An aspartate lying among the leucines, isoleucine and methionine of a helical surface is the most distinctive residue of this site on a SAM domain-containing protein from Eumalacostraca. We compared variants of a nanobody (VHH) against it. All structures and binding outcomes here were predicted, not measured.

Target sequence: MTMTLGVEAAQAPKTKGKLTRPKPCYLWSTADVQKWFKRHCSEYFQLYSHLLIHHDITGKALVRMTEGTLIRLGITHPEHLEAIWREILKLRLKADIQEMKEIEMSSRI

Starting nanobody: EVQLVESGGGLVQPGGSLRLSCAASGFTSPTHSMGWFRQAPGQEREFVALIAWEVPLSDYEDSAKGRFTISRDNAKNTVYLQMNSLKPEDTGVYFCAARESHRGDDKPKHYWGQGTQVTVSS

Numbering is sequential along each chain, not by antibody convention. At the start, that aspartate, target D96, had a hydrogen bond with binder S33 (CDR1) and a salt bridge with binder R99 (CDR3). CDR2 covered target L89, L93 and I97, while framework residues F37 and W112 lay against target M100.

I51F+A98W left predicted affinity about unchanged and was not kept. Binder I51 (CDR2) and A98 (CDR3) had only grazed target L93 and M100, respectively, and neither aromatic replacement found a lasting partner.

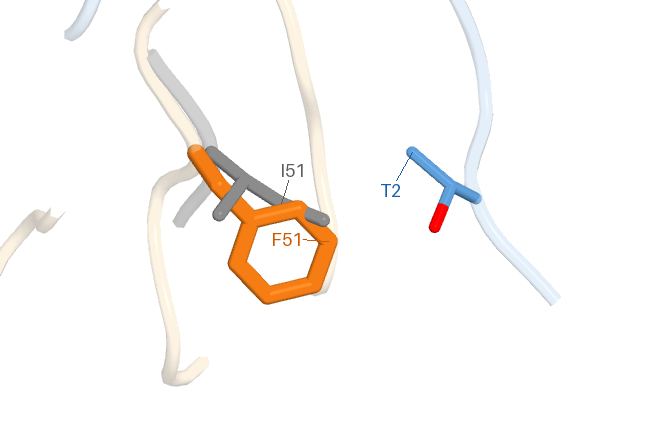
Binder I51F near target T2, with the old binder overlaid on the new pose, the old side chain gray, the new one orange and target residues blue. These views use one predicted model apiece and draw its polar contacts as dashes; a bond that most other predictions lack is treated as absent in the text.

After S33K+R99D, the interface was predicted to be far less stable, and the design was dropped. No reliable pose emerged. Both original residues had bonded to target D96, and binder R99 also to target E99. An aspartate facing those acids would probably be repelled, though the lysine may have contributed too.

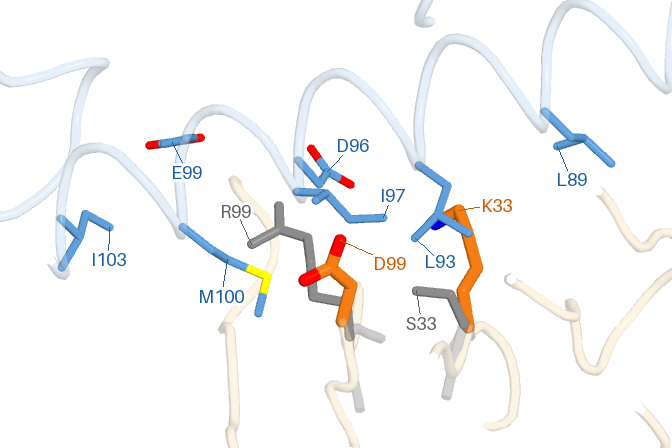
Binder S33K+R99D with target L93, D96, E99 and M100.

H102L did essentially nothing to predicted binding and was left out. The CDR3 histidine had brushed target R64, and the leucine made no consistent contact.

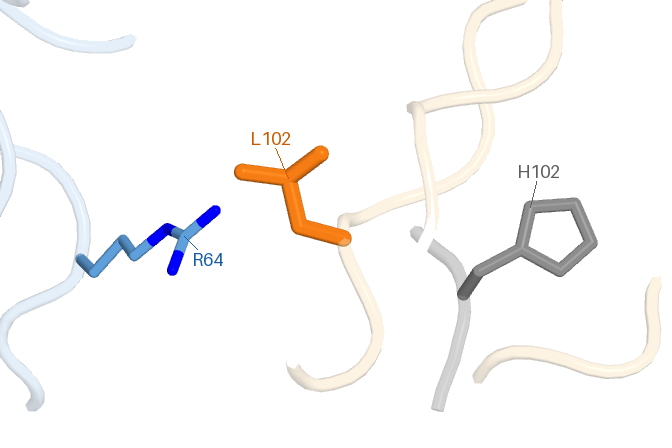
Binder H102L near target R64, with the old binder overlaid on the new pose.

Predicted affinity for A52R+D105T was essentially unaltered, so the starting design stayed. In CDR2, R52 packed against target L93 and formed a salt bridge with D96, but also approached the target's positive R92, so attraction and repulsion may have cancelled. CDR3 position 105 had no stable contact either way.

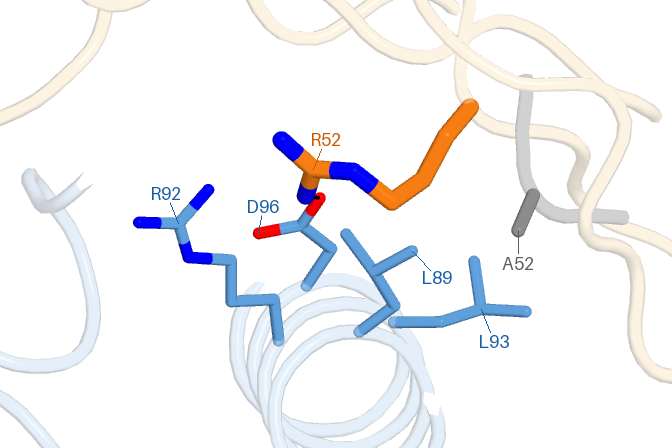
Binder A52R with target L89, R92, L93 and D96.

As a result of L50V+D105G, predicted affinity fell, and neither mutation was kept. Binder L50 (CDR2) had rested on target L93, D96 and I97. Valine may be too short to fill that space, or glycine may have loosened CDR3; the pose was too uncertain to tell.

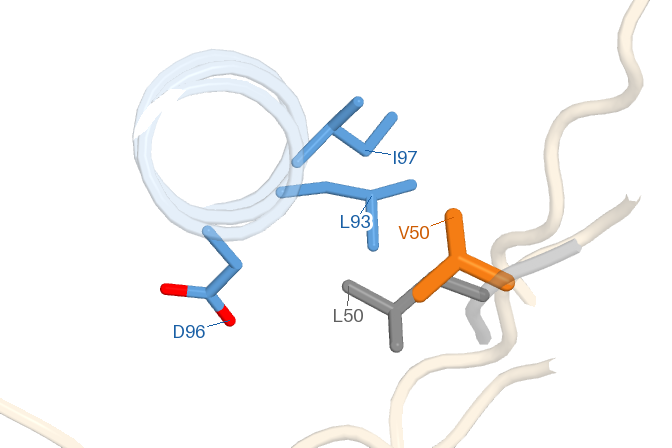
Binder L50V with target L93, D96 and I97.

T31Q+H110N raised predicted affinity and became the best design so far. In CDR3, H110 had leaned on target I103, whereas N110 lay against M100. CDR1 position 31 lost its faint touch on target R92. Binder L50 also reached target M100, and binder D105 paired with target K60. Fuller coverage of the methionine may explain the gain, though neither mutation was tested alone.

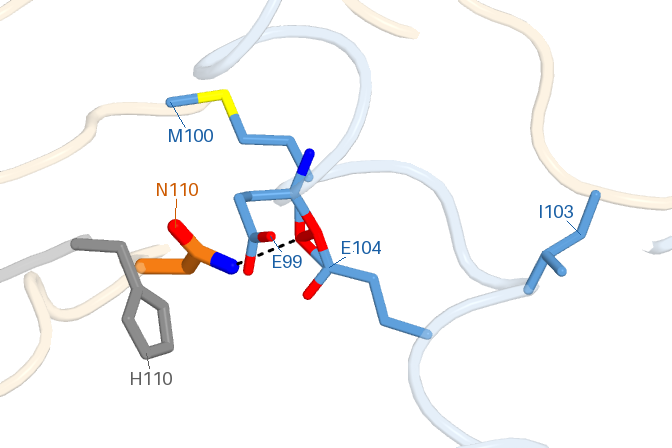
Binder H110N with target E99, M100, I103 and E104.

The modelled interface after H32Y+A52E was less stable, and the pair was set aside. Binder H32 (CDR1) had touched target R92 and hydrogen-bonded to D96; tyrosine did neither. Binder E52 gained packing with target R92 and L93 and a hydrogen bond to the L93 backbone, but put a negative charge beside D96. Both mutations plausibly worsened that aspartate's surroundings.

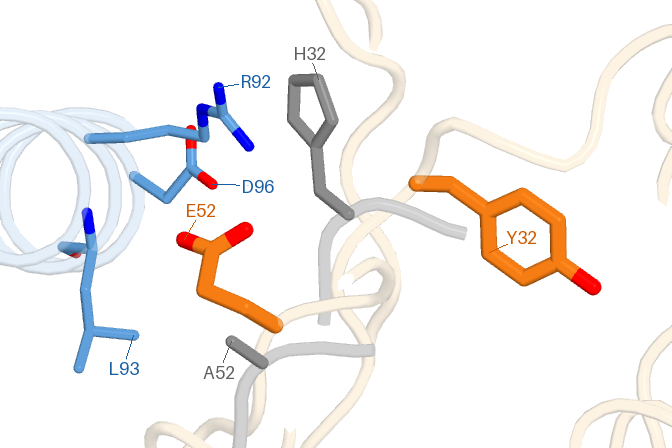
Binder H32Y+A52E with target R92, L93 and D96.

Relative to the best design so far, V55Y+A98M made little difference to predicted binding and was not adopted. Binder Y55 (CDR2) kept valine's contact with target L89 and added W85, without evident benefit. Position 98 still only skimmed target M100.

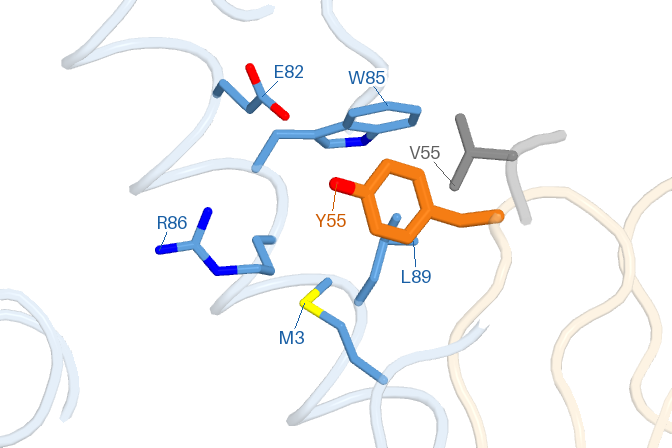
Binder V55Y with target W85, R86 and L89.

Predicted affinity for L50Y+L57Q was severely compromised, and the design was discarded. Between them, the two CDR2 leucines had covered target L89, L93, D96, I97 and M100. With no dependable pose, we could only infer that tyrosine crowded this largely hydrophobic surface or that glutamine was too polar for it.

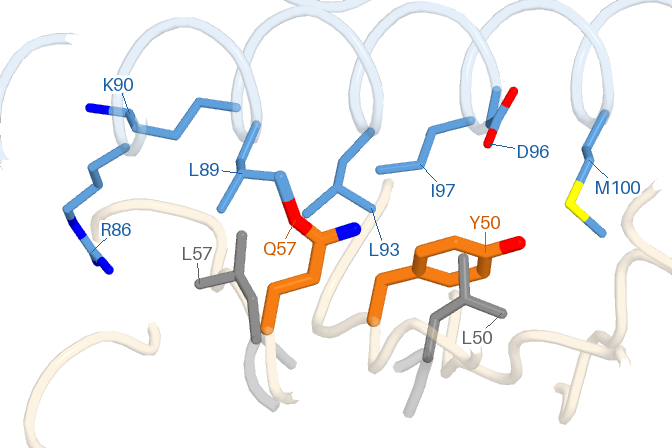
Binder L50Y+L57Q with target L89, L93, I97 and M100.

With D105T, predicted affinity was gained, and the mutation was carried forward. Threonine gave up the salt bridge to target K60 and scarcely reached R64. However, binder R103 now packed against R64, binder D106 formed a salt bridge with it, and binder E54 met target L89. The benefit was probably indirect, through a repositioned loop. Earlier, A52R or the different background may have hidden it.

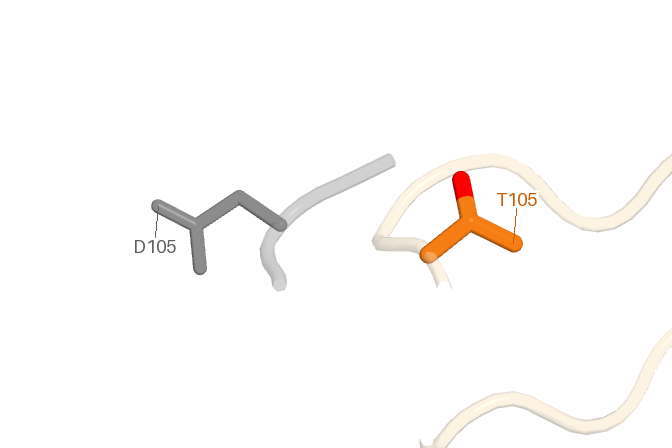
Binder D105T, with the old binder overlaid on the new pose and no target residue near enough to draw.

N110L sharply lowered predicted affinity and was rejected. Leucine retained contact with target M100 and added I103, but binder H102 lost its packing against target Y26 and V63, and binder E54 left target L89. The extra local contact may have come at the cost of loop placement elsewhere.

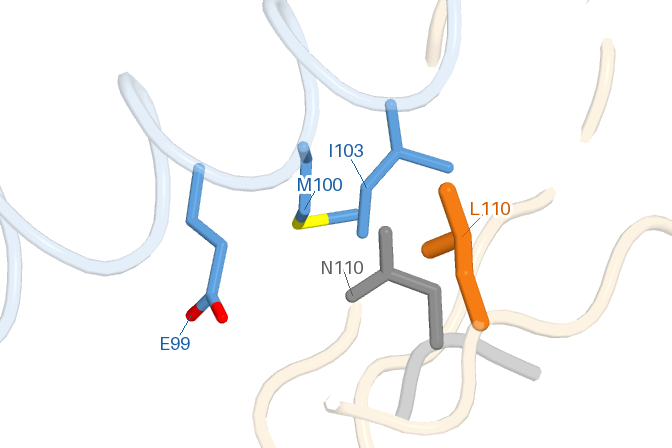
Binder N110L with target E99, M100 and I103.

After A98V+N110M, the computed interface was less stable, so neither mutation stayed. Binder M110 likewise touched target M100 and I103, while binder H102 lost target Y26, V63 and a backbone hydrogen bond to R64. Position 98 remained marginal. The resemblance to N110L suggested a shared cause, without excluding A98V.

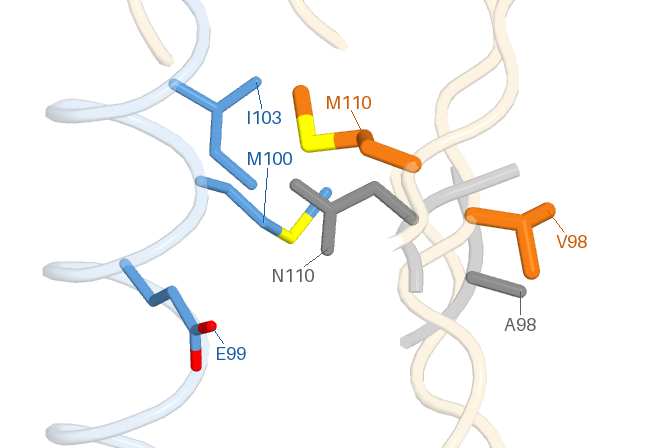
Binder A98V+N110M with target E99, M100 and I103.

I51F+A98V reduced predicted binding relative to the best design so far and was dropped. Before and after, these positions only grazed target L93 and M100, and binder L57 even gained contact with L93. The contacts did not explain the decline.

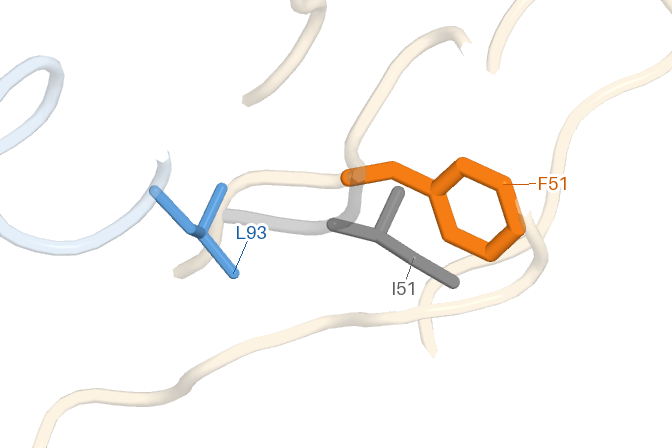
Binder I51F with target L93.

Predicted affinity for L57I+S101R was improved, and both mutations were kept. Binder I57 held on to target L89 and K90 and added R86. In CDR3, S101 had hardly reached target R92; arginine packed against it despite their like charges and formed a salt bridge with target D96. Binder Q31 gained hydrogen bonds to the backbone of target R64 and M65, and binder T105 a backbone hydrogen bond to R64, while binder H102 and R103 lost packing. Either mutation could have driven the improvement.

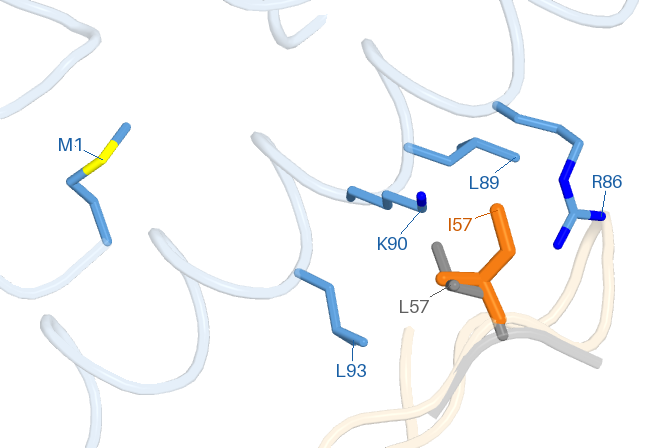
Binder L57I with target R86, L89, K90 and L93.

As a result of V55L+D106V, predicted affinity rose, giving a new best design so far. Binder L55 stayed on target L89, perhaps fitting it more fully, while V106 gave up the salt bridge that aspartate had by then formed with target K60. Binder L50 packed against target M100 and binder H102 against R64, although hydrogen bonds from Q31 and H102 to the R64 region disappeared. Better packing may have outweighed those polar losses.

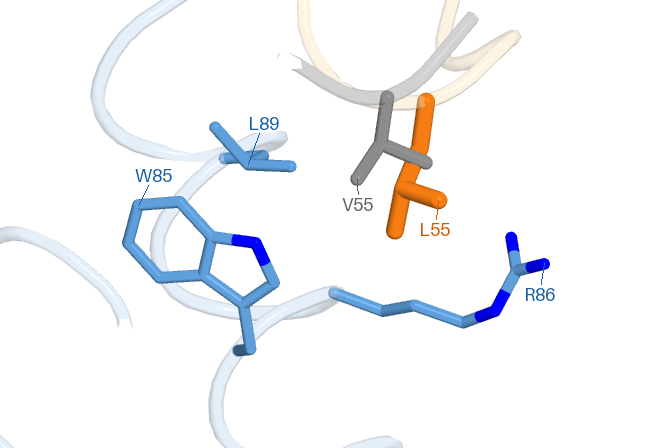
Binder V55L with target W85, R86 and L89.

L50M+R101W kept predicted affinity roughly level and was not carried forward. Methionine, flexible and close to leucine in size, covered the same target residues, L93, I97 and M100. Binder R101, no longer paired with target D96, had rested on R92. Tryptophan kept that packing, added target V63 and R64 and hydrogen-bonded to D96, with no net gain to show for it.

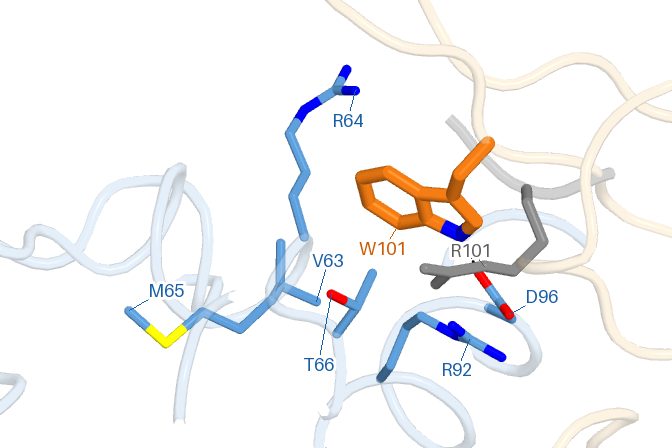
Binder R101W with target V63, R64, R92 and D96.

The interface after A97P+N110R was predicted to be less stable, and the pair was not kept. Binder P97 (CDR3) made firmer contact with target M100 than alanine had, but position 110 moved from M100 to I103, and binder H102 stopped packing against target R64. The long arginine or the rigid proline may have displaced CDR3.

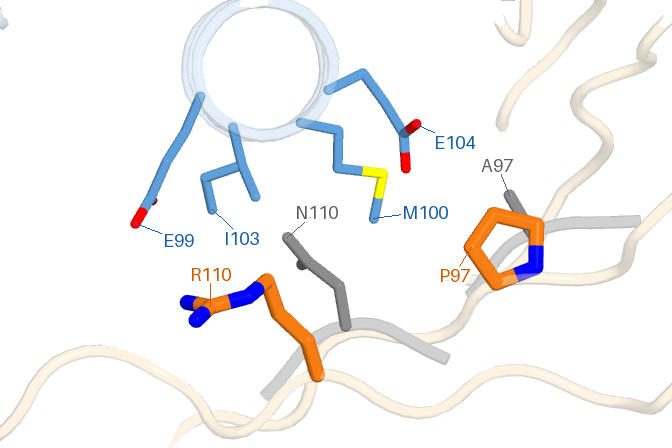
Binder A97P+N110R with target E99, M100, I103 and E104.

The best design overall carried T31Q+V55L+L57I+S101R+D105T+D106V+H110N. It had a confidently modelled interface and was predicted to bind far better than the start.

Final nanobody: EVQLVESGGGLVQPGGSLRLSCAASGFTSPQHSMGWFRQAPGQEREFVALIAWELPISDYEDSAKGRFTISRDNAKNTVYLQMNSLKPEDTGVYFCAARERHRGTVKPKNYWGQGTQVTVSS

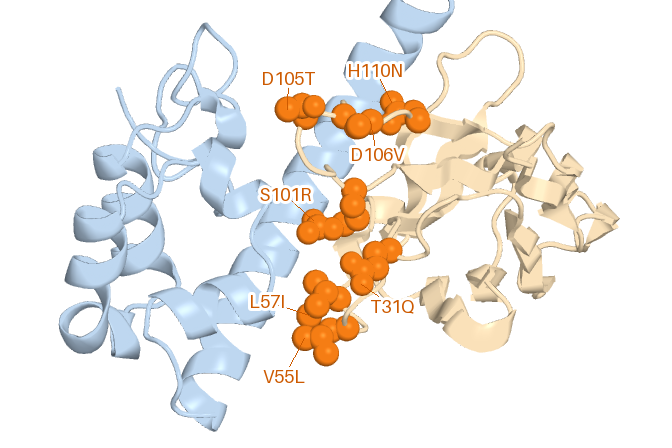
The whole final complex, with the target pale blue, the binder pale orange and side chains that differ from the start as orange spheres.

For this target, the predictions favored hydrophobic cover along L89, L93, I97 and M100, supplied by binder F37, F47, L50, L55 and I57. Position 50 suited leucine or methionine, whereas designs containing valine or tyrosine there fared worse. Around target D96 they favored hydrogen-bond donors and positive charge, as in binder H32, S33 and R99, and disfavored designs with acids at 52 or 99. At the edges of the final model, binder E54 and D59 paired with target R92 and K94, and binder H102 and W112 hydrogen-bonded to target R64 and E104.

At binder position 110, the predictions favored a compact asparagine against target M100 and argued against bulkier residues reaching I103, although only leucine was tested alone. Added contacts were not enough by themselves: a side chain also had to leave the rest of the interface well placed.